A protein surface that sets nonpolar side chains among amides and charges poses a double problem: a partner must cover the hydrocarbon while leaving the polar groups either paired or in water. The target here, a bacterial HEPN domain-containing protein, presented such a surface on its helices.

Target sequence: MKHATDAALDQLDALLILLRQIEGLREKKRGTFYRRSSAFLHFHEDPKGLFADLRYPDDWHRFPVNTEAEQNALVTAARDLLQSLQATQSTRRTA

Starting minibinder, 86 residues: SQRERVERFLRRFGAYAIAQLRRGVPPAEAQEFLARVSLDFSRRYDRRDVTEFAFRTAREVSRAAGGGEASLRRFQREFRRRLAAQ

Predicted structure:
Amino acid sequence: MKHATDAALDQLDALLILLRQIEGLREKKRGTFYRRSSAFLHFHEDPKGLFADLRYPDDWHRFPVNTEAEQNALVTAARDLLQSLQATQSTRRTA
Amino acid sequence: SQRERVERFLRRFGAYAIAQLRRGVPPAEAQEFLARVSLDFSRRYDRRDVTEFAFRTAREVSRAAGGGEASLRRFQREFRRRLAAQ
Repeated sequence: MKHATDAALDQLDALLILLRQIEGLREKKRGTFYRRSSAFLHFHEDPKGLFADLRYPDDWHRFPVNTEAEQNALVTAARDLLQSLQATQSTRRTA
Repeated sequence: SQRERVERFLRRFGAYAIAQLRRGVPPAEAQEFLARVSLDFSRRYDRRDVTEFAFRTAREVSRAAGGGEASLRRFQREFRRRLAAQ
């Protein structure tokens, strides 16, 4: 398994555009997205296909991104995760 | 061609917006997503092509949301205003 090449990322053009619209993420280099100062989402390729790794609080979770449905699910997961993280970190009035 | 690429991408963004509607996302939120993606896309591609396909796609999203012509025309007015402000 290796980092996605530019050729692989070309197959993900629409997905990258969708991800760039997510508030709270910064694409520091093509296909690599950061939340604040930490890596949040990046891609790699494998003989079995294209994958995205998404950084949950406990570990990286791997998502296939070969079909439109898979890519939409990744975008949804990334937005849901980011919203969850912001809600947790914005809770300043705990007890 | 770039025009065909614009059409393909905007159709894809519309399909995603419609999928969000099916998840229960409010119509206004789905329309705002399409607007934001289209406006960002217009920075890299021909503004006329982007506007044309964004409007076709917005009609499809509005129809999927049960919206009428008033809703679509509001989208179009706001899109043109935001595009001009870029």

Target residues A14, L15, I17, L18 and V75 supplied the hydrocarbon, and D13, Q21, E23, E68, N72, R79 and D80 were among their polar neighbours. The binder faced them with its first two helices. All structures were predicted, and every outcome was computed from those models rather than measured.

## Candidate 1: F33K

Binder F33, on helix 2, rested against target L18. Its mutation to lysine was flagged as probably binding more loosely than the starting design. The complex could not be modelled with confidence, plausibly because a charged side chain made a poor cover for leucine.

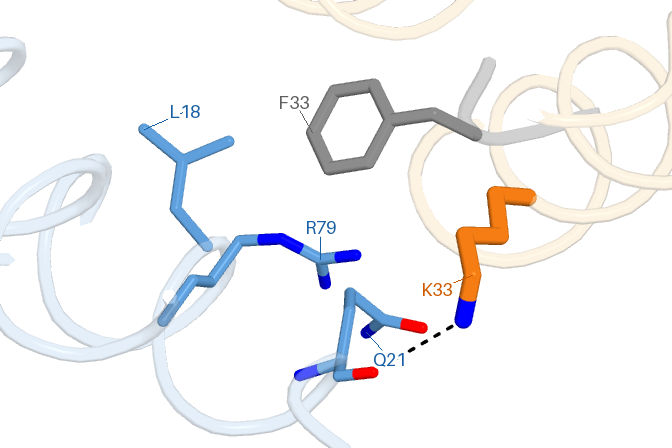
F33K beside target L18, Q21 and R79, with the old side chain gray, the new one orange and target residues blue. In every panel, a dashed line is a polar contact in that particular model; the text counts only contacts that most of the models share.

## Candidate 2: V37H

One turn along, binder V37 lay against target Q21. In the prediction, V37H appeared to impair binding. No reliable arrangement emerged, and the imidazole may have been too bulky for the space that valine occupied.

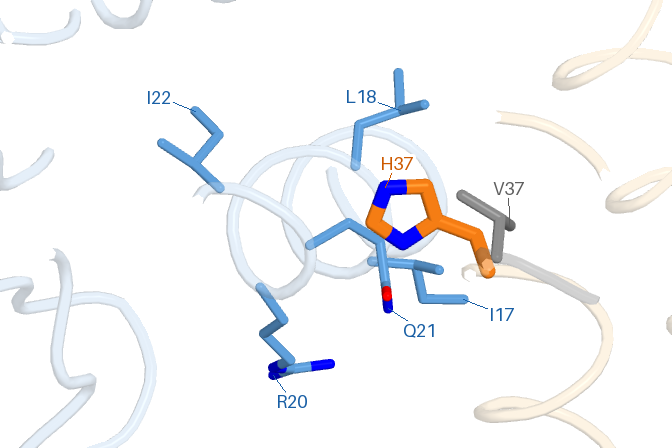
V37H laid onto the earlier design's pose, near target I17, L18 and Q21.

## Candidate 3: F33E

F33E put a carboxylate in place of the binder ring that met target L18. It was expected to weaken binding, and the binder's placement was again uncertain. Since both charges fared poorly here, loss of the nonpolar ring was the likely common cause.

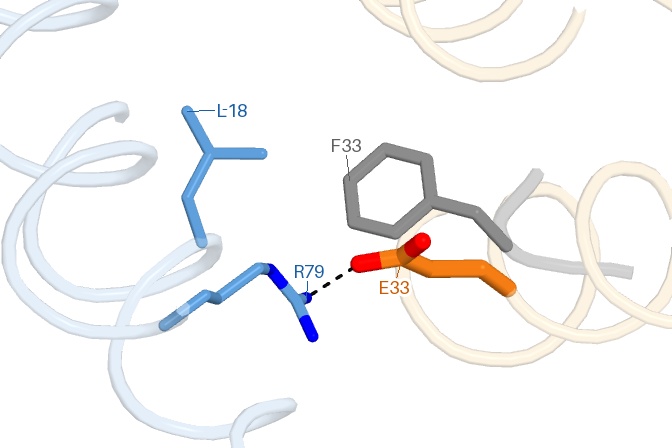
F33E with target L18 and R79.

## Candidate 4: V37Y

Tyrosine replaced the binder valine next to target Q21. For the modelled complex, V37Y was an affinity-reducing change, so the starting design stayed. Without a trustworthy pose, crowding by the ring could only be suspected.

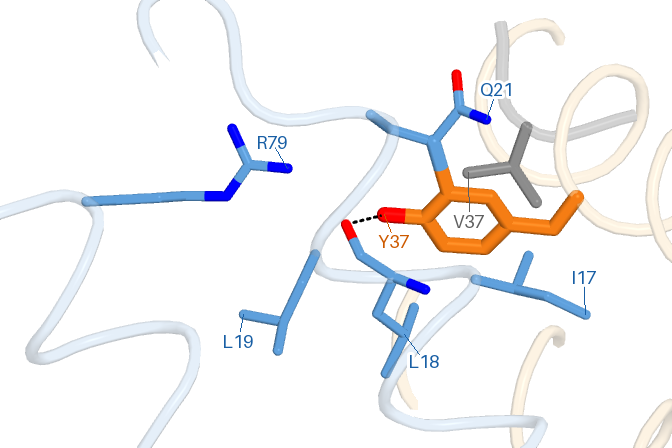
V37Y among target I17, L18, Q21 and R79.

## Candidate 5: F41L

Binder F41, on helix 2, leaned on target I17. F41L, compared with the best design so far, was predicted to enhance affinity greatly, and it was carried forward.

Leucine kept the I17 contact. Binder R44 gained a salt bridge to target D10, and binder Y45 a hydrogen bond to target D13, while bridges to target E23, E68 and D80 disappeared. The smaller side chain may have let the helices settle more comfortably.

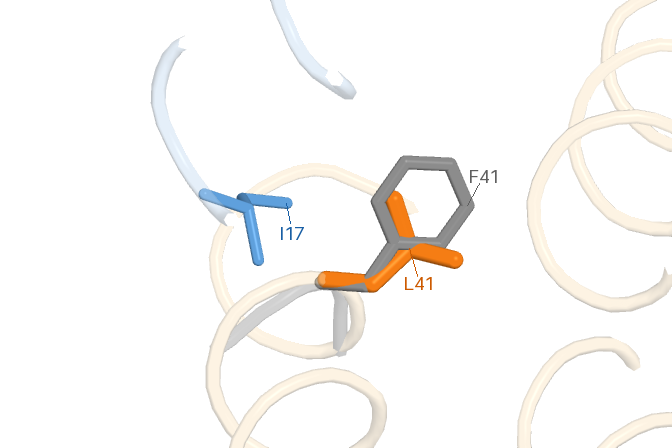
F41L at target I17, with the old binder laid onto the new pose.

## Candidate 6: R12L

Binder R12, on helix 1, touched target A14, E68 and Q71 and hydrogen-bonded to Q71 and N72. For R12L, predicted binding was higher, and the best design so far became F41L+R12L.

Leucine gave up the hydrogen bonds but kept those neighbours and reached target L15 and L18. Burying more hydrocarbon probably outweighed the polar losses, which included a salt bridge from binder D40 to target R20.

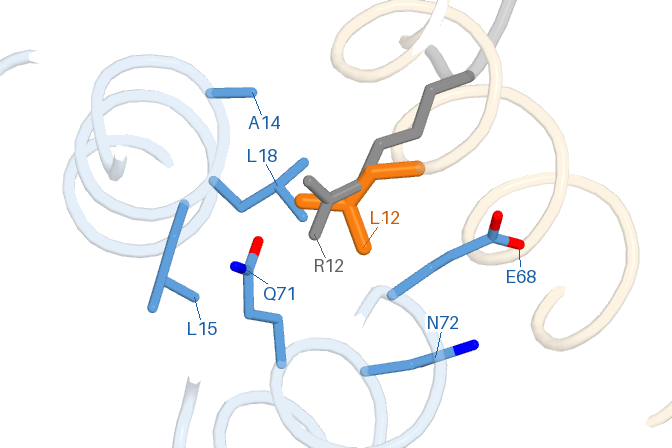
R12L with target A14, L15, L18, E68, Q71 and N72.

## Candidate 7: R5G

Binder R5, early in helix 1, only grazed target D10 and Q11. R5G was flagged as probably indistinguishable from the best design so far and was not kept. Glycine made no lasting contact, suggesting that the arginine had contributed little.

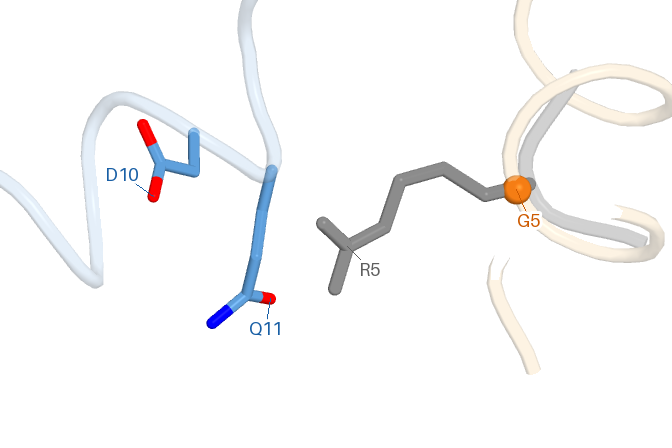
R5G near target D10 and Q11.

## Candidate 8: D40H

Binder D40, on helix 2, sat against target I17 at this stage. D40H appeared to impair modelled binding. Histidine lay against target Q21 instead, and helix 1 traded several contacts. Either the added bulk or the lost charge could have been responsible.

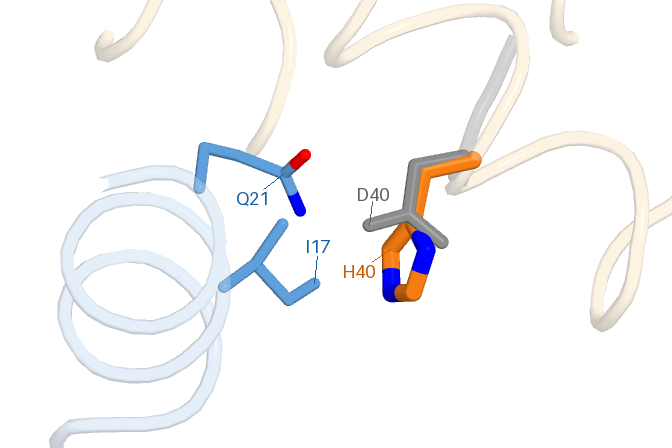
D40H with target I17 and Q21, the old binder laid onto the new pose.

## Candidate 9: V37L

Binder V37 now touched both target I17 and Q21. V37L, which added one carbon, was expected to weaken binding. Leucine retained only Q21. With three larger replacements disfavoured, the position seemed to need valine's compact shape as well as its nonpolar character.

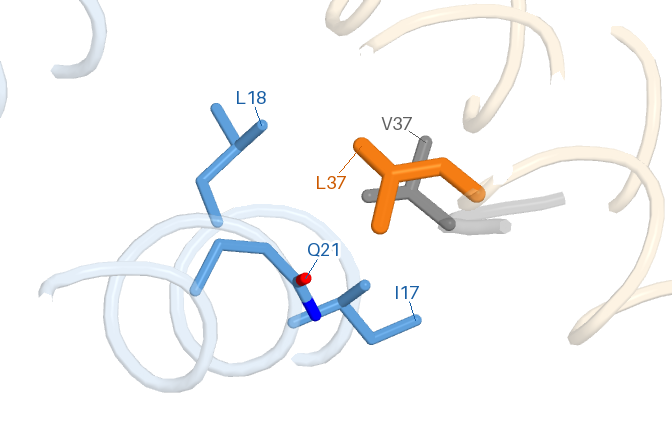
V37L beside target I17, L18 and Q21.

## Candidate 10: R5Y

Tyrosine replaced the binder arginine that skimmed target D10 and Q11. In the computed complex, R5Y was a strongly affinity-reducing change. The ring merely brushed Q11, and the contacts did not explain so large a loss where glycine had been tolerated.

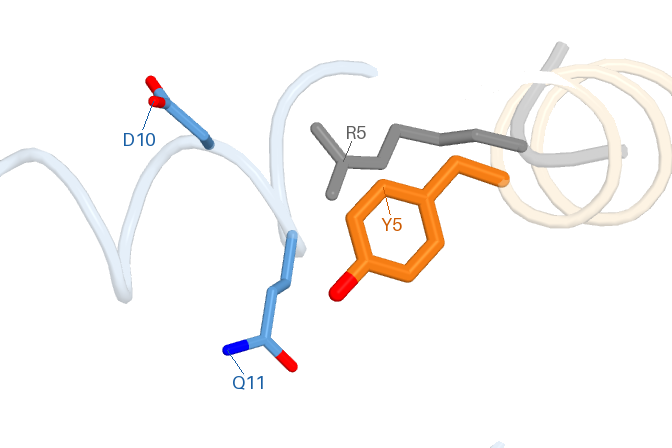
R5Y near target D10 and Q11.

## Candidate 11: R36S

Binder R36, on helix 2, had only a glancing contact with target Q21. R36S was predicted to preserve the affinity of the best design so far and was not adopted. Serine had no steady partner, but there had apparently been little to lose.

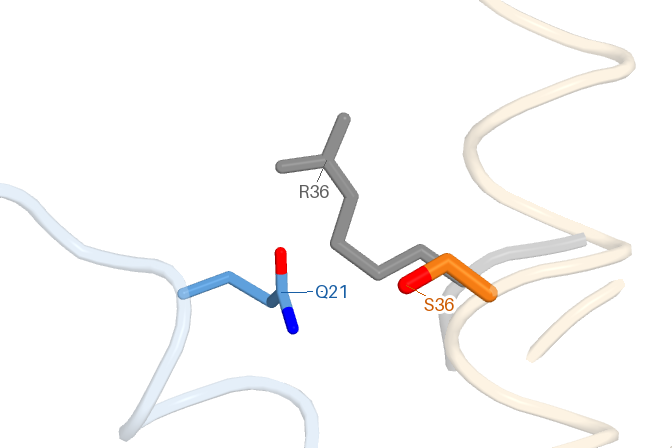
R36S with target Q21.

## Candidate 12: R11N

Binder R11, on helix 1, just reached target E68. For R11N, computed binding was steady, and arginine was retained. Asparagine made the same faint contact, so the opposite charges had probably not formed an important pair.

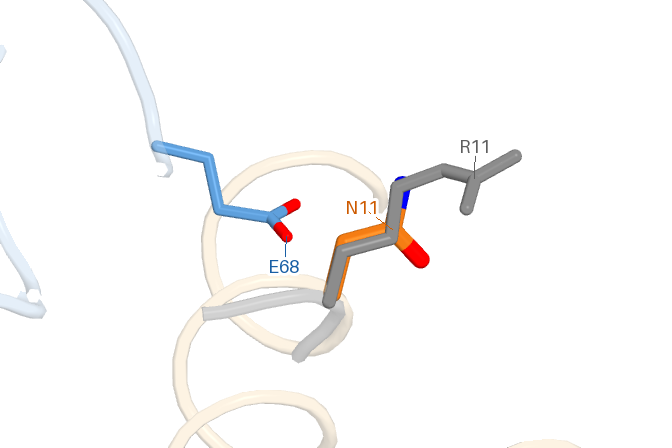
R11N with target E68.

## Candidate 13: Y45R

Binder Y45, in a loop, lay against target D13 and hydrogen-bonded to it. Prediction flagged Y45R as probably far looser than the best design so far. Arginine formed a salt bridge with D13, and contacts shifted along helix 1. A flexible ion pair, competing with water, may have been a poor substitute for a ring that both packed and donated a hydrogen bond.

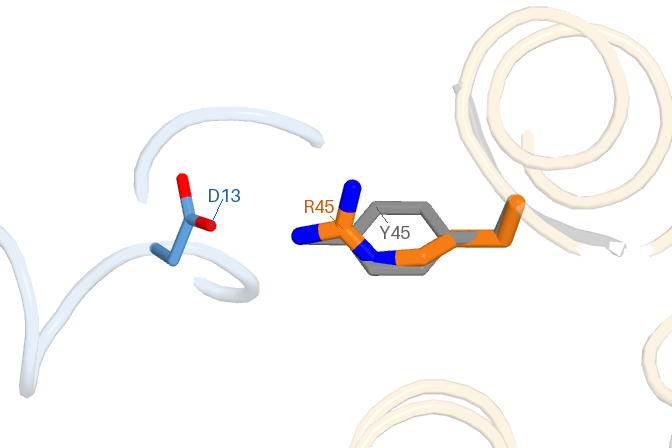
Y45R at target D13, with the old binder laid onto the new pose.

## Candidate 14: F9Y

Binder F9, on helix 1, covered target Q11, D13 and A14. F9Y, adding only a hydroxyl, appeared to impair predicted binding severely. Tyrosine kept D13 and A14 but lost Q11, and binder R44 lost its bridge to target D10 and approached the like-charged target R20. Accommodating the hydroxyl may have displaced the binder.

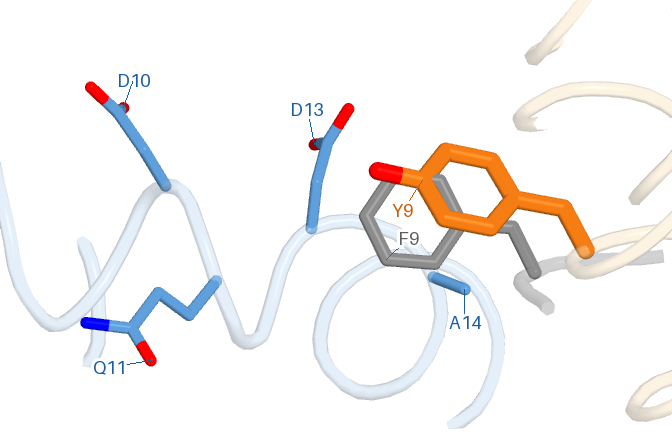
F9Y with target D10, Q11, D13 and A14.

## Candidate 15: F13A

Binder F13, on helix 1, contacted target A14, I17 and L18. F13A was expected to improve binding and was carried forward, giving F41L+R12L+F13A.

Alanine scarcely reached L18, but binder R8, F9 and Y16 gained contacts with target D13, I17 and N72, respectively. Removing the ring may have relieved crowding. Binder L12 lost target L15 and Q71, as it had in several poorer candidates, so those losses alone did not decide an outcome.

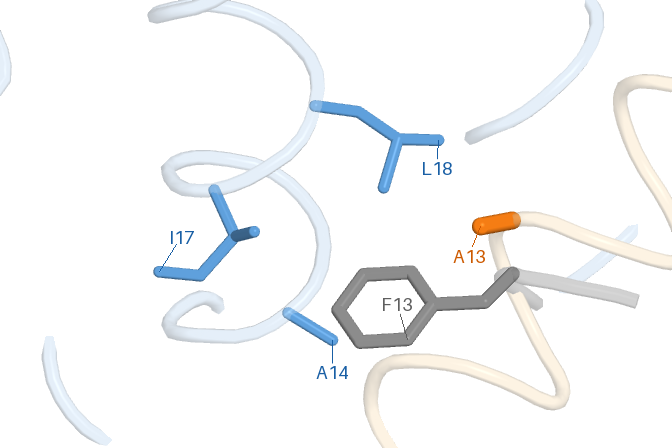
F13A facing target A14, I17 and L18.

## Candidate 16: F9A

Binder F9 now spanned target D13, A14 and I17. For the modelled complex, F9A was an affinity-neutral change and was not kept. Alanine held only A14, and binder R8 lost its bridge to target D13. New contacts from binder L12 to target L15 and from binder Y16 to target T76 may have compensated.

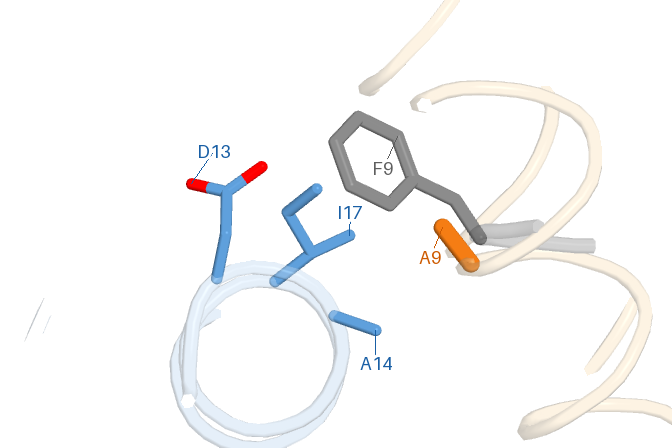
F9A with target D13, A14 and I17.

## Candidate 17: S42A

Binder S42, on helix 2, had no persistent contact with the target. S42A, compared with the best design so far, was predicted to preserve affinity, and serine stayed. Alanine likewise found no partner, consistent with a position outside the interface.

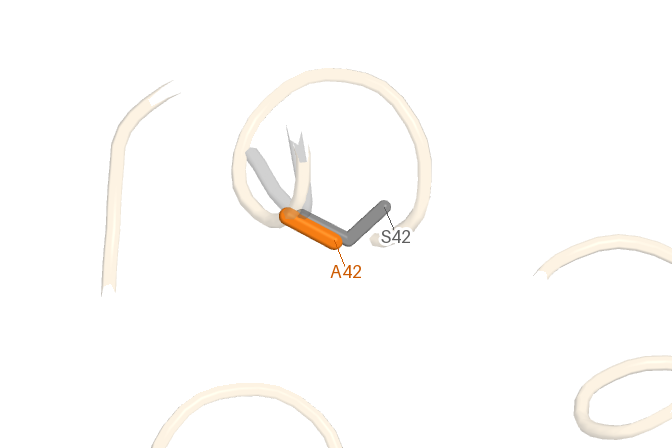
S42A, with no target residue close enough to be drawn.

## Candidate 18: Y16G

Binder Y16, on helix 1, lay across target L18, N72 and V75 and hydrogen-bonded to target R79. For Y16G, predicted binding was much lower, and no dependable pose remained. The mutation probably removed an anchor, and glycine may also have destabilised the helix.

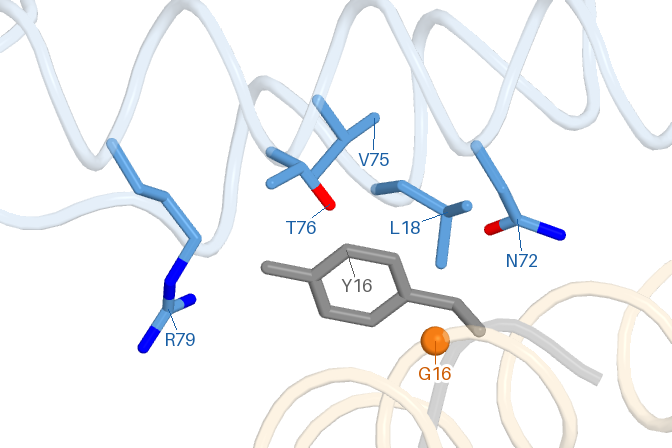
Y16G with target L18, N72, V75, T76 and R79.

## What the predictions favoured

The best design overall was F41L+R12L+F13A, which ranked far above the start and had a confidently predicted interface.

Final sequence: SQRERVERFLRLAGAYAIAQLRRGVPPAEAQEFLARVSLDLSRRYDRRDVTEFAFRTAREVSRAAGGGEASLRRFQREFRRRLAAQ

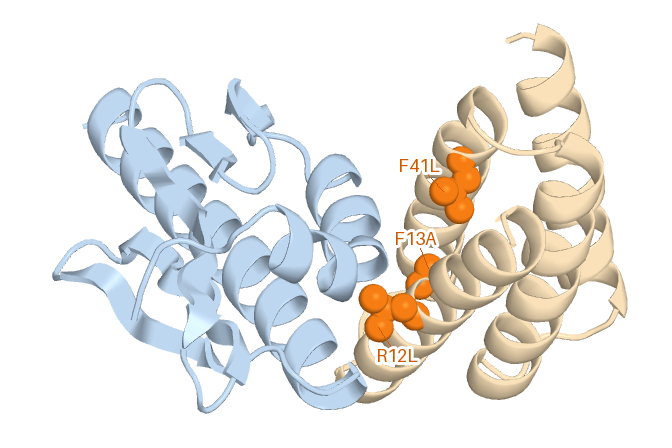
The whole final complex, with the target pale blue, the binder pale orange and the side chains of F41L+R12L+F13A as orange spheres.

The predictions favoured a nonpolar cover of well-matched size over target A14, I17 and L18. Binder Y16 and F33 appeared to be the aromatic anchors, while leucine suited binder positions 12 and 41, alanine position 13 and valine position 37. Around this core, binder R8, R23 and R36 paired with target D13, D80 and E23, and binder Q20 and D40 hydrogen-bonded to target T76 and Q21. Individual salt bridges seemed less decisive than fit, since several vanished in improved designs.

The changes to avoid in the binder were charge at 33, larger side chains at 37, glycine at 16, histidine at 40, tyrosine at 5 or 9, and arginine in place of Y45. In these models, the target preferred a binder that kept its anchoring rings and placed modest nonpolar side chains beside them.